The surface to cover on this target, a DUF982 domain-containing protein from Mesorhizobium alhagi (the sequence may be one domain of it), is mixed: greasy patches on helices and loops, ringed by positive and negative charges. The binder is a minibinder that meets it mainly through its second and third helices.

Target sequence: MVKLEDGIFDQAVKVQGARPGQVQHIGSARKAAEWLLNKWPLKIDTAKARAARKACLEVLEGQRKAAAARQAFRDAAEEAGILIGDDNPPTPKPMMRKT

Starting binder sequence: SLKLKKEVKKRFNELEKAIKKSKGNYKSKEVQKRFWELEKAMFKYYMATGEEEKAYYVLKLILQVYDYYDKNDYKKAEKIYKKLEKLYKEILSQ

In silico complex, binder last:
Amino acid sequence: MVKLEDGIFDQAVKVQGARPGQVQHIGSARKAAEWLLNKWPLKIDTAKARAARKACLEVLEGQRKAAAARQAFRDAAEEAGILIGDDNPPTPKPMMRKT
Amino acid sequence: SLKLKKEVKKRFNELEKAIKKSKGNYKSKEVQKRFWELEKAMFKYYMATGEEEKAYYVLKLILQVYDYYDKNDYKKAEKIYKKLEKLYKEILSQ
């Protein structure tokens, strides 16, 4: 039997929810796994989605750090077309011309 | 629920047919698809009955089947598949 940990992410992954404009914040490996199995938009299984489920399970079993599941889920969500935004915003750049 | 149990039965029967048709080739795309559909059906069943640890145990079993299969350890892969089948039969008996 699998003993479950929470697998809390340092920063949530934002994904498109069930309705247009609905943003969901996926903040743990547990929530990510539920999304992959219950609410996944692709009709086919992919290597990235399998890797995400595996990483989530390993985190929940205490075998990997939550960051590994976060990255794998983010990559799968991007492939599935539901990823919203980048969790590492670019450094702001100054205007090219100041007076 | 009875609807979720029927879905599990459907997906398991489809997997068994796919395995027979592929002559035991678990790497065929059809067998992989049927494992994934069964994984989702059993996960939803166990989450609905409040058996969350068993829901994730299904994921673990299916990953282990393929891990052993990829290592050409077909005897261990079959042993793990029988654990999955045991869970399936328990669902049907409820």

Every structure here is modelled, and every stated effect on binding comes from a computed interface score, not from an experiment.

In the starting model, the binder's helix 2 faces one side of the site. Its Trp36 covers target Lys43, Ile44 and Asp45, its Glu39 pairs with target Arg53, and its Phe43 lies against target Glu34, Leu37 and Asn38. Helix 3 covers the rest. Its Glu52 pairs with target Arg30, its Tyr56 and Tyr57 reach the target's first residues, and its Lys60 pairs with target Glu61. This design is the first baseline. Each step tests a change against the current baseline, which moves only when a variant beats it.

What does W36F do, swapping one aromatic for a smaller one on helix 2?

Result: the predicted effect is negligible, and the baseline stays. Phe36 still covers target Ile44 and Asp45, trading Lys43 for Arg53. A likely reason is that an aromatic ring of either size suits this patch.

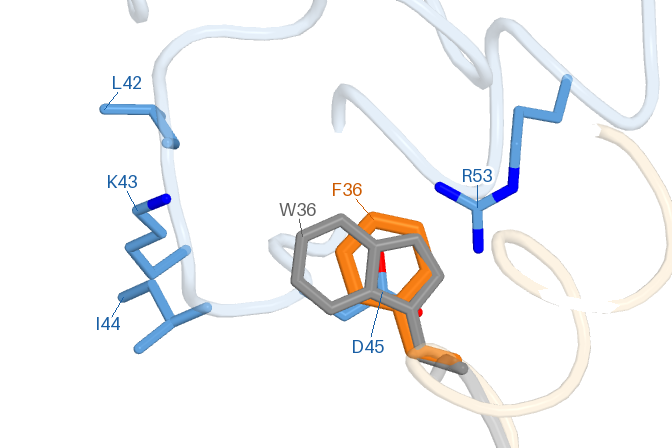
W36F on the binder, with the old side chain in gray, the new one in orange and target residues Leu42, Lys43, Ile44, Asp45 and Arg53 in blue. These views use one predicted model apiece and draw its polar contacts as dashes; the text follows the consensus of the predictions, so the two can differ.

At the start of helix 3, what does E53T do, replacing a charged side chain with a small polar one?

Result: by the score it is level with the baseline, which stays. Glu53 only grazes target Met1 and Val2, while Thr53 rests on Met1. Nearby, binder Lys54 loses Met1 and Trp36 shifts toward target Leu37, Trp40 and Arg53. The small effect probably reflects how little Glu53 contributes.

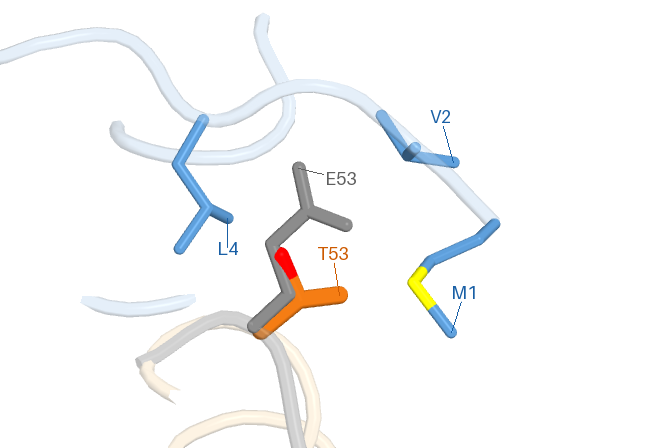
E53T on the binder, beside target residues Met1, Val2 and Leu4.

What if the two positions change together, as W36D/E53M?

Result: the pair is expected to hurt binding badly, and the baseline stays. Trp36 gives up its cover over target Lys43, Ile44 and Asp45, and neither new side chain is placed reliably enough to read its contacts. A small acid cannot replace an aromatic surface, and it may also be repelled by target Asp45. The share owed to E53M cannot be separated.

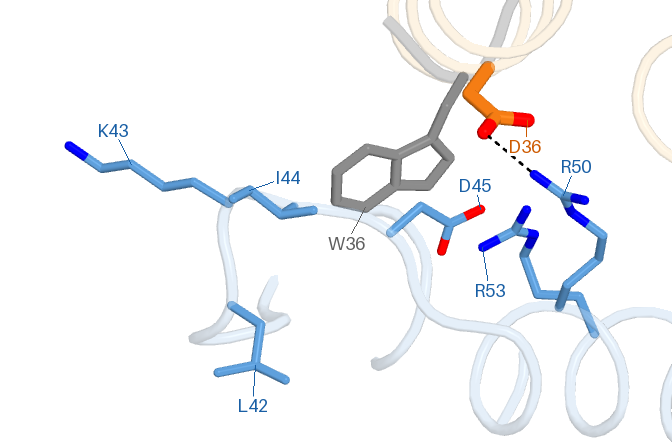
W36D on the binder, with target residues Leu42, Lys43, Ile44, Asp45, Arg50 and Arg53.

What does M47V/K60E do, trimming a side chain on helix 2 and reversing a charge on helix 3?

Result: it is far inferior by the score, so the baseline stays. Lys60 pairs with target Glu61 and also touches Val2 and Leu57. Glu60 keeps those two neighbors but now sets negative against negative at Glu61, a plausible cause of the loss. Met47 makes only a light contact with target Glu34, which Val47 does not hold. The two changes are not tested apart.

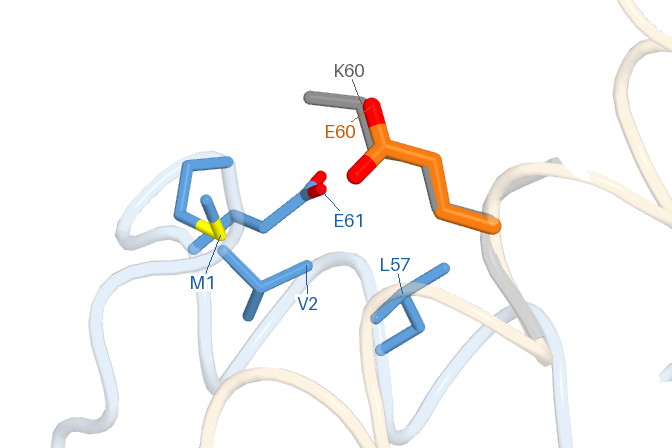
K60E on the binder, with target residues Met1, Val2, Leu57 and Glu61.

Can an aromatic replace an acid on helix 3, as in E52Y?

Result: the change is expected to reduce affinity sharply, and the baseline stays. Glu52 touches target Leu4 and pairs with Arg30, although target Glu34 is an unfriendly neighbor. Tyr52 has no dependable placement in the model. The likeliest loss is the charge pairing with Arg30, which tyrosine cannot supply.

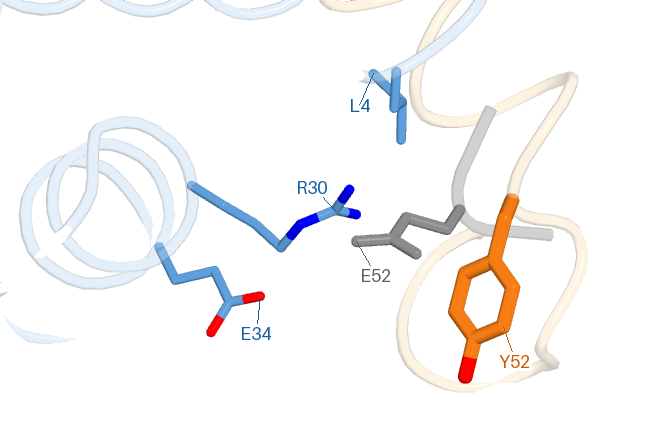
E52Y on the binder, the variant laid onto the earlier design's pose, with target residues Leu4, Arg30 and Glu34.

What does K60Y do, putting an uncharged aromatic at position 60?

Result: the predicted effect is negative, and the baseline stays. Tyr60 keeps target Leu57 but loses Val2 and the pairing with Glu61. Binder Tyr56 and Tyr57 also let go of Val2, though Tyr56 gains Leu57. The missing positive charge opposite Glu61 is a reasonable explanation.

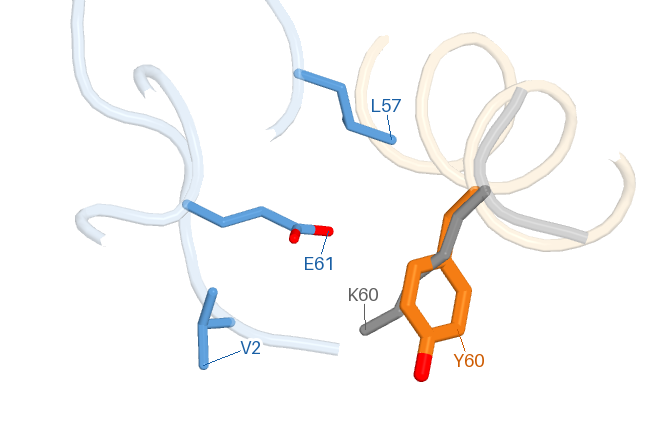
K60Y on the binder, with target residues Val2, Leu57 and Glu61.

What does E37D do, shortening an acid on helix 2 while keeping its charge?

Result: it is superior by the score and becomes the new baseline. Its own contacts do not explain why, since Glu37 only skims target Lys43 and Asp37 holds nothing lasting. Around it, binder Trp36 swaps Lys43 for target Trp40 and Arg53, and Tyr56 gains Leu57 but loses a hydrogen bond to the backbone of Arg30. Tyr57 also loses Val2.

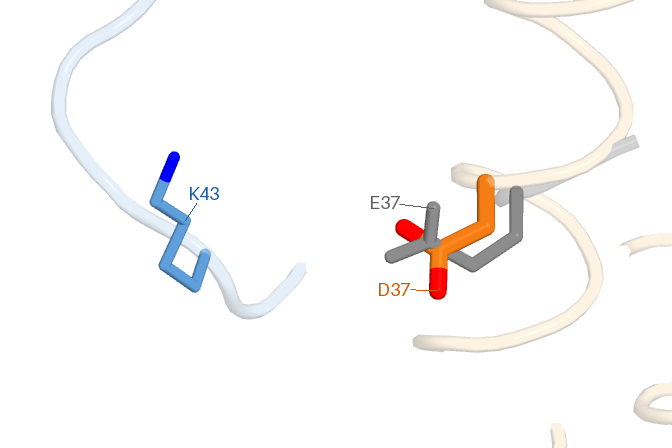
E37D on the binder, beside target residue Lys43.

With Asp37 in place, what does W36K do, exchanging an aromatic for a long positive side chain?

Result: the predicted effect is strongly negative, and the baseline stays. Trp36 covers target Trp40, Ile44, Asp45 and Arg53. Lys36 instead pairs with Asp45 and hydrogen-bonds to the backbone of Leu42 and Lys43. Those polar contacts probably do not repay the lost aromatic surface, and binder Glu39 also loses its contact with Arg53.

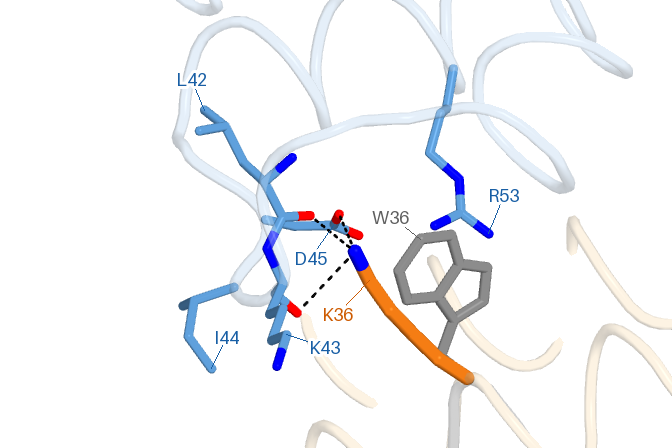
W36K on the binder, the old binder laid onto the new pose, with target residues Leu42, Lys43, Ile44, Asp45 and Arg53.

What does K60T do, offering a short, neutral side chain on helix 3?

Result: it is expected to hurt binding greatly, so the baseline stays. Lys60 rests on target Leu57 and pairs with Glu61, whereas Thr60 only brushes both. Too short and uncharged, threonine presumably cannot answer Glu61.

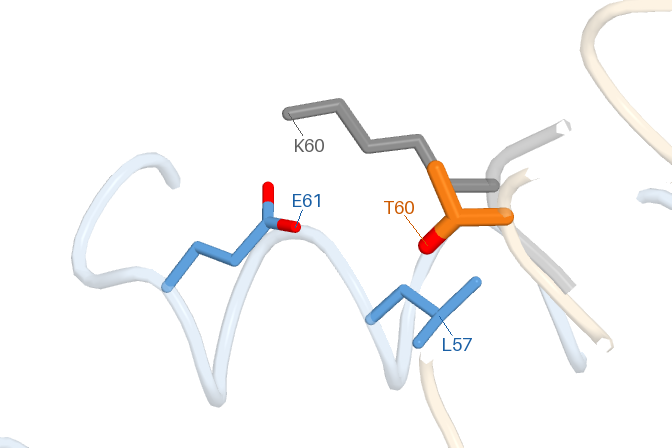
K60T on the binder, with target residues Leu57 and Glu61.

What does Q32K/K44Y do, adding a positive charge at one point of helix 2 and removing one at another?

Result: the pair is inferior by the score, and the baseline stays. Gln32 hydrogen-bonds to target Arg50, while Lys32 faces it with a matching charge, so repulsion may contribute. Tyr44 has a weaker hold on target Asn38 than Lys44 does. Which change costs more is unresolved.

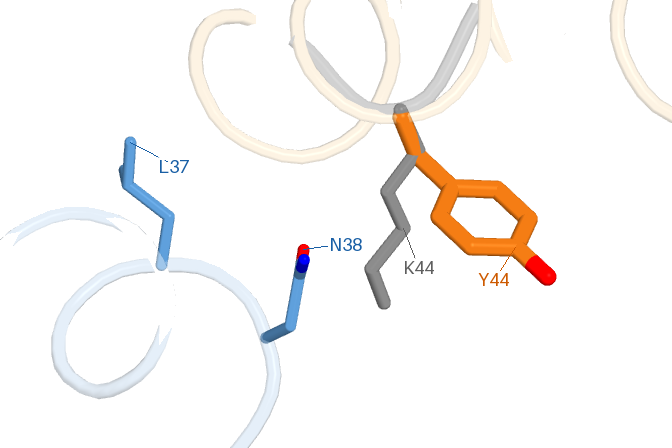
K44Y on the binder, with target residues Leu37 and Asn38.

What does Y56W/L59Y do, enlarging two neighbors on helix 3?

Result: no real difference is predicted, and the baseline stays. Trp56 keeps target Leu4, Ala33 and Leu60, trading Leu57 for Glu34. Tyr59 keeps Leu37 and adds Ala33 and Arg53, with hydrogen bonds to Arg53 and to the backbone of Ala33. Elsewhere, binder Gln32 loses its hydrogen bond to Arg50, and Trp36 and Glu39 lose Arg53. Gains and losses may roughly cancel.

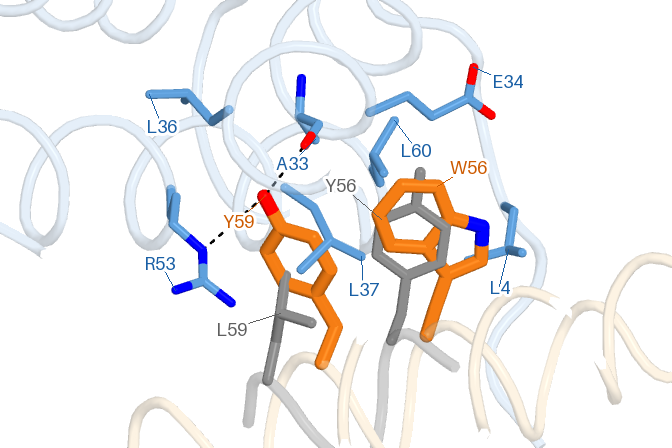
Y56W and L59Y on the binder, with target residues Leu4, Ala33, Glu34, Leu36, Leu37, Arg53 and Leu60.

What does K33F/E53D do, placing an aromatic on helix 2 and a shorter acid on helix 3?

Result: the pair is expected to reduce affinity, and the baseline stays. Phe33 gains target Ile44 where Lys33 only grazes Lys43, while Asp53 drops the faint contacts Glu53 has with Met1, Val2 and Lys3. These contacts do not clearly explain the loss, nor show which change is responsible.

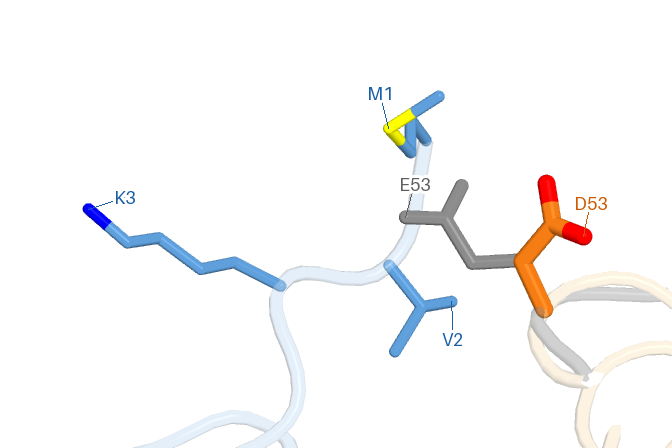
E53D on the binder, with target residues Met1, Val2 and Lys3.

Toward the end of helix 3, what does Y66N/D67E do?

Result: the predicted effect is heavily negative, and the baseline stays. Tyr66 and Asp67 touch target Arg50 and Lys54 only lightly, and the replacements are not reliably placed. Losing the aromatic ring at 66 may matter, since D67E keeps its charge, but the pair leaves this open.

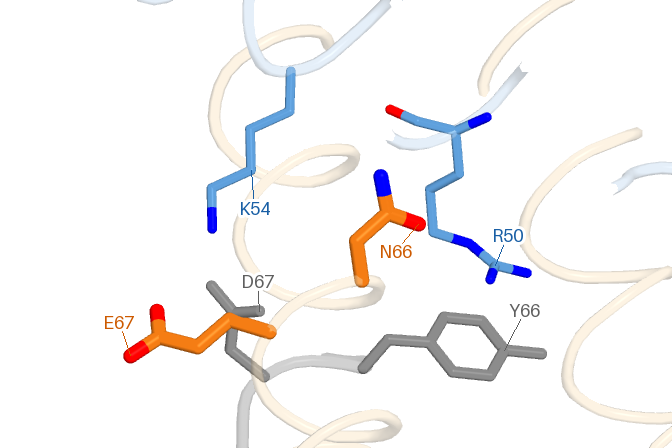
Y66N and D67E on the binder, the variant laid onto the earlier design's pose, with target residues Arg50 and Lys54.

What does W36F/L63A do, reducing one side chain on each of the two helices?

Result: it is superior by the score and becomes the new baseline. Phe36 keeps all of Trp36's neighbors: target Trp40, Ile44, Asp45 and Arg53. Ala63 gives up Leu63's contacts with Arg50 and Lys54. The contacts do not explain a gain, and the pair does not show which change brings it.

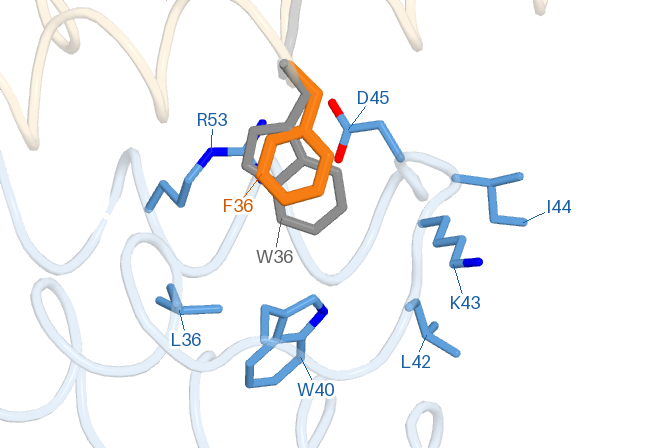
W36F on the binder, with target residues Leu36, Trp40, Leu42, Lys43, Ile44, Asp45 and Arg53.

What does F36W/K44G do, restoring the larger aromatic and stripping a side chain from helix 2?

Result: it is expected to hurt, and the baseline stays. Trp36 adds target Leu42 and Lys43 to the neighbors of Phe36, so lost contact there is not the problem. Gly44 gives up light touches on Leu37 and Asn38, and binder Phe43 loses Asn38. Glycine also tends to loosen helices, a possible cause, though the changes come together.

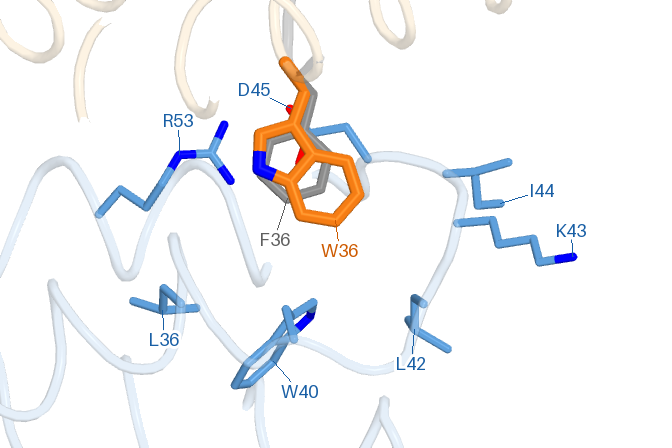
F36W on the binder, with target residues Leu36, Trp40, Leu42, Lys43, Ile44, Asp45 and Arg53.

What does E53Y do, putting a large aromatic at position 53?

Result: the score barely moves, and the baseline stays. Glu53 only brushes target Met1, Val2 and Leu4, and Tyr53 holds none of them steadily. Binder Glu52 also loses Leu4. Position 53 probably sits too loosely against the target to matter much.

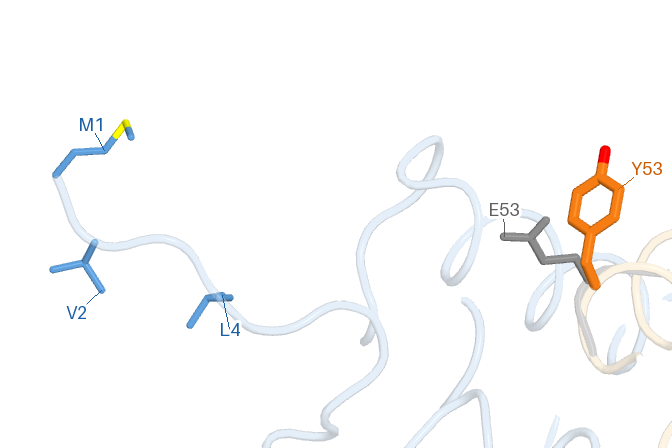
E53Y on the binder, with target residues Met1, Val2 and Leu4.

What does Y66K do, replacing an aromatic with a positive side chain on helix 3?

Result: the predicted effect is negative, and the baseline stays. Both side chains rest on target Arg50, but Lys66 brings a second positive charge to it. Repulsion, with the loss of the ring, is a likely reason.

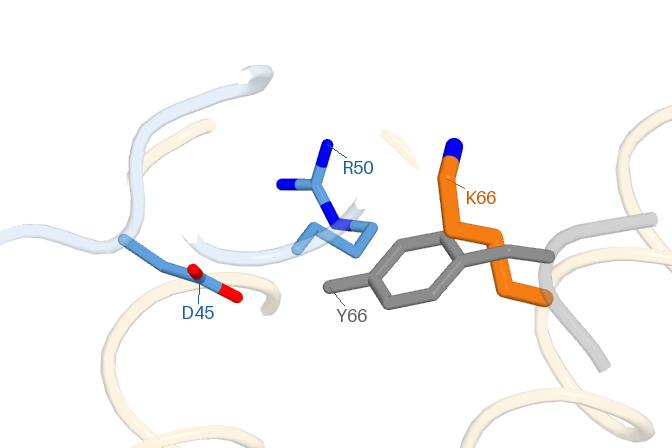
Y66K on the binder, with target residues Asp45 and Arg50.

The overall best is therefore the design carrying E37D, W36F and L63A, which is predicted to be far superior to the start.

Final binder sequence: SLKLKKEVKKRFNELEKAIKKSKGNYKSKEVQKRFFDLEKAMFKYYMATGEEEKAYYVLKLIAQVYDYYDKNDYKKAEKIYKKLEKLYKEILSQ

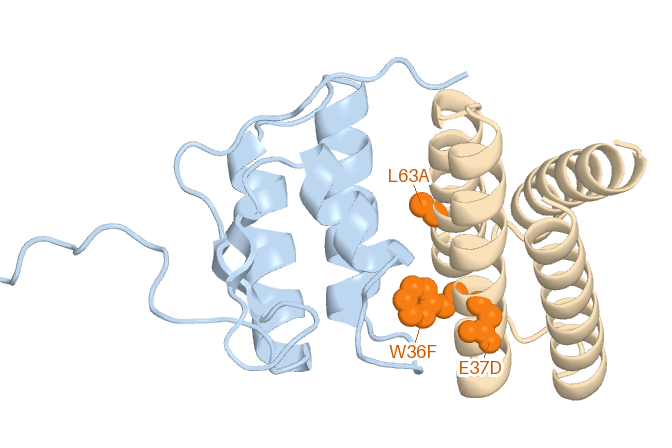
The whole final complex, target in pale blue and binder in pale orange, with the side chains that differ from the start as orange spheres.

What, then, does this target want from a binder? The predictions favor an aromatic at position 36, Phe or Trp, over target Ile44 and Asp45; Lys does badly there, as does Asp in a paired change. They favor Lys at 60 to answer target Glu61, since Tyr, Thr and, in a pair, Glu all lose. Glu52 is best kept opposite target Arg30, at least in preference to Tyr. Tyr66 suits target Arg50 better than Lys does, and the Q32K pair hints at the same caution about adding positive charge near Arg50. Positions 56 and 59 accept larger aromatics when changed together. Position 53 is forgiving, with Thr and Tyr alone making little difference. Asp37 helps for reasons the contacts leave unclear, and Ala63 is supported only alongside Phe36. Glu39, Phe43 and Tyr57 also line the modelled interface, but no step tests them, so keeping them is the cautious choice.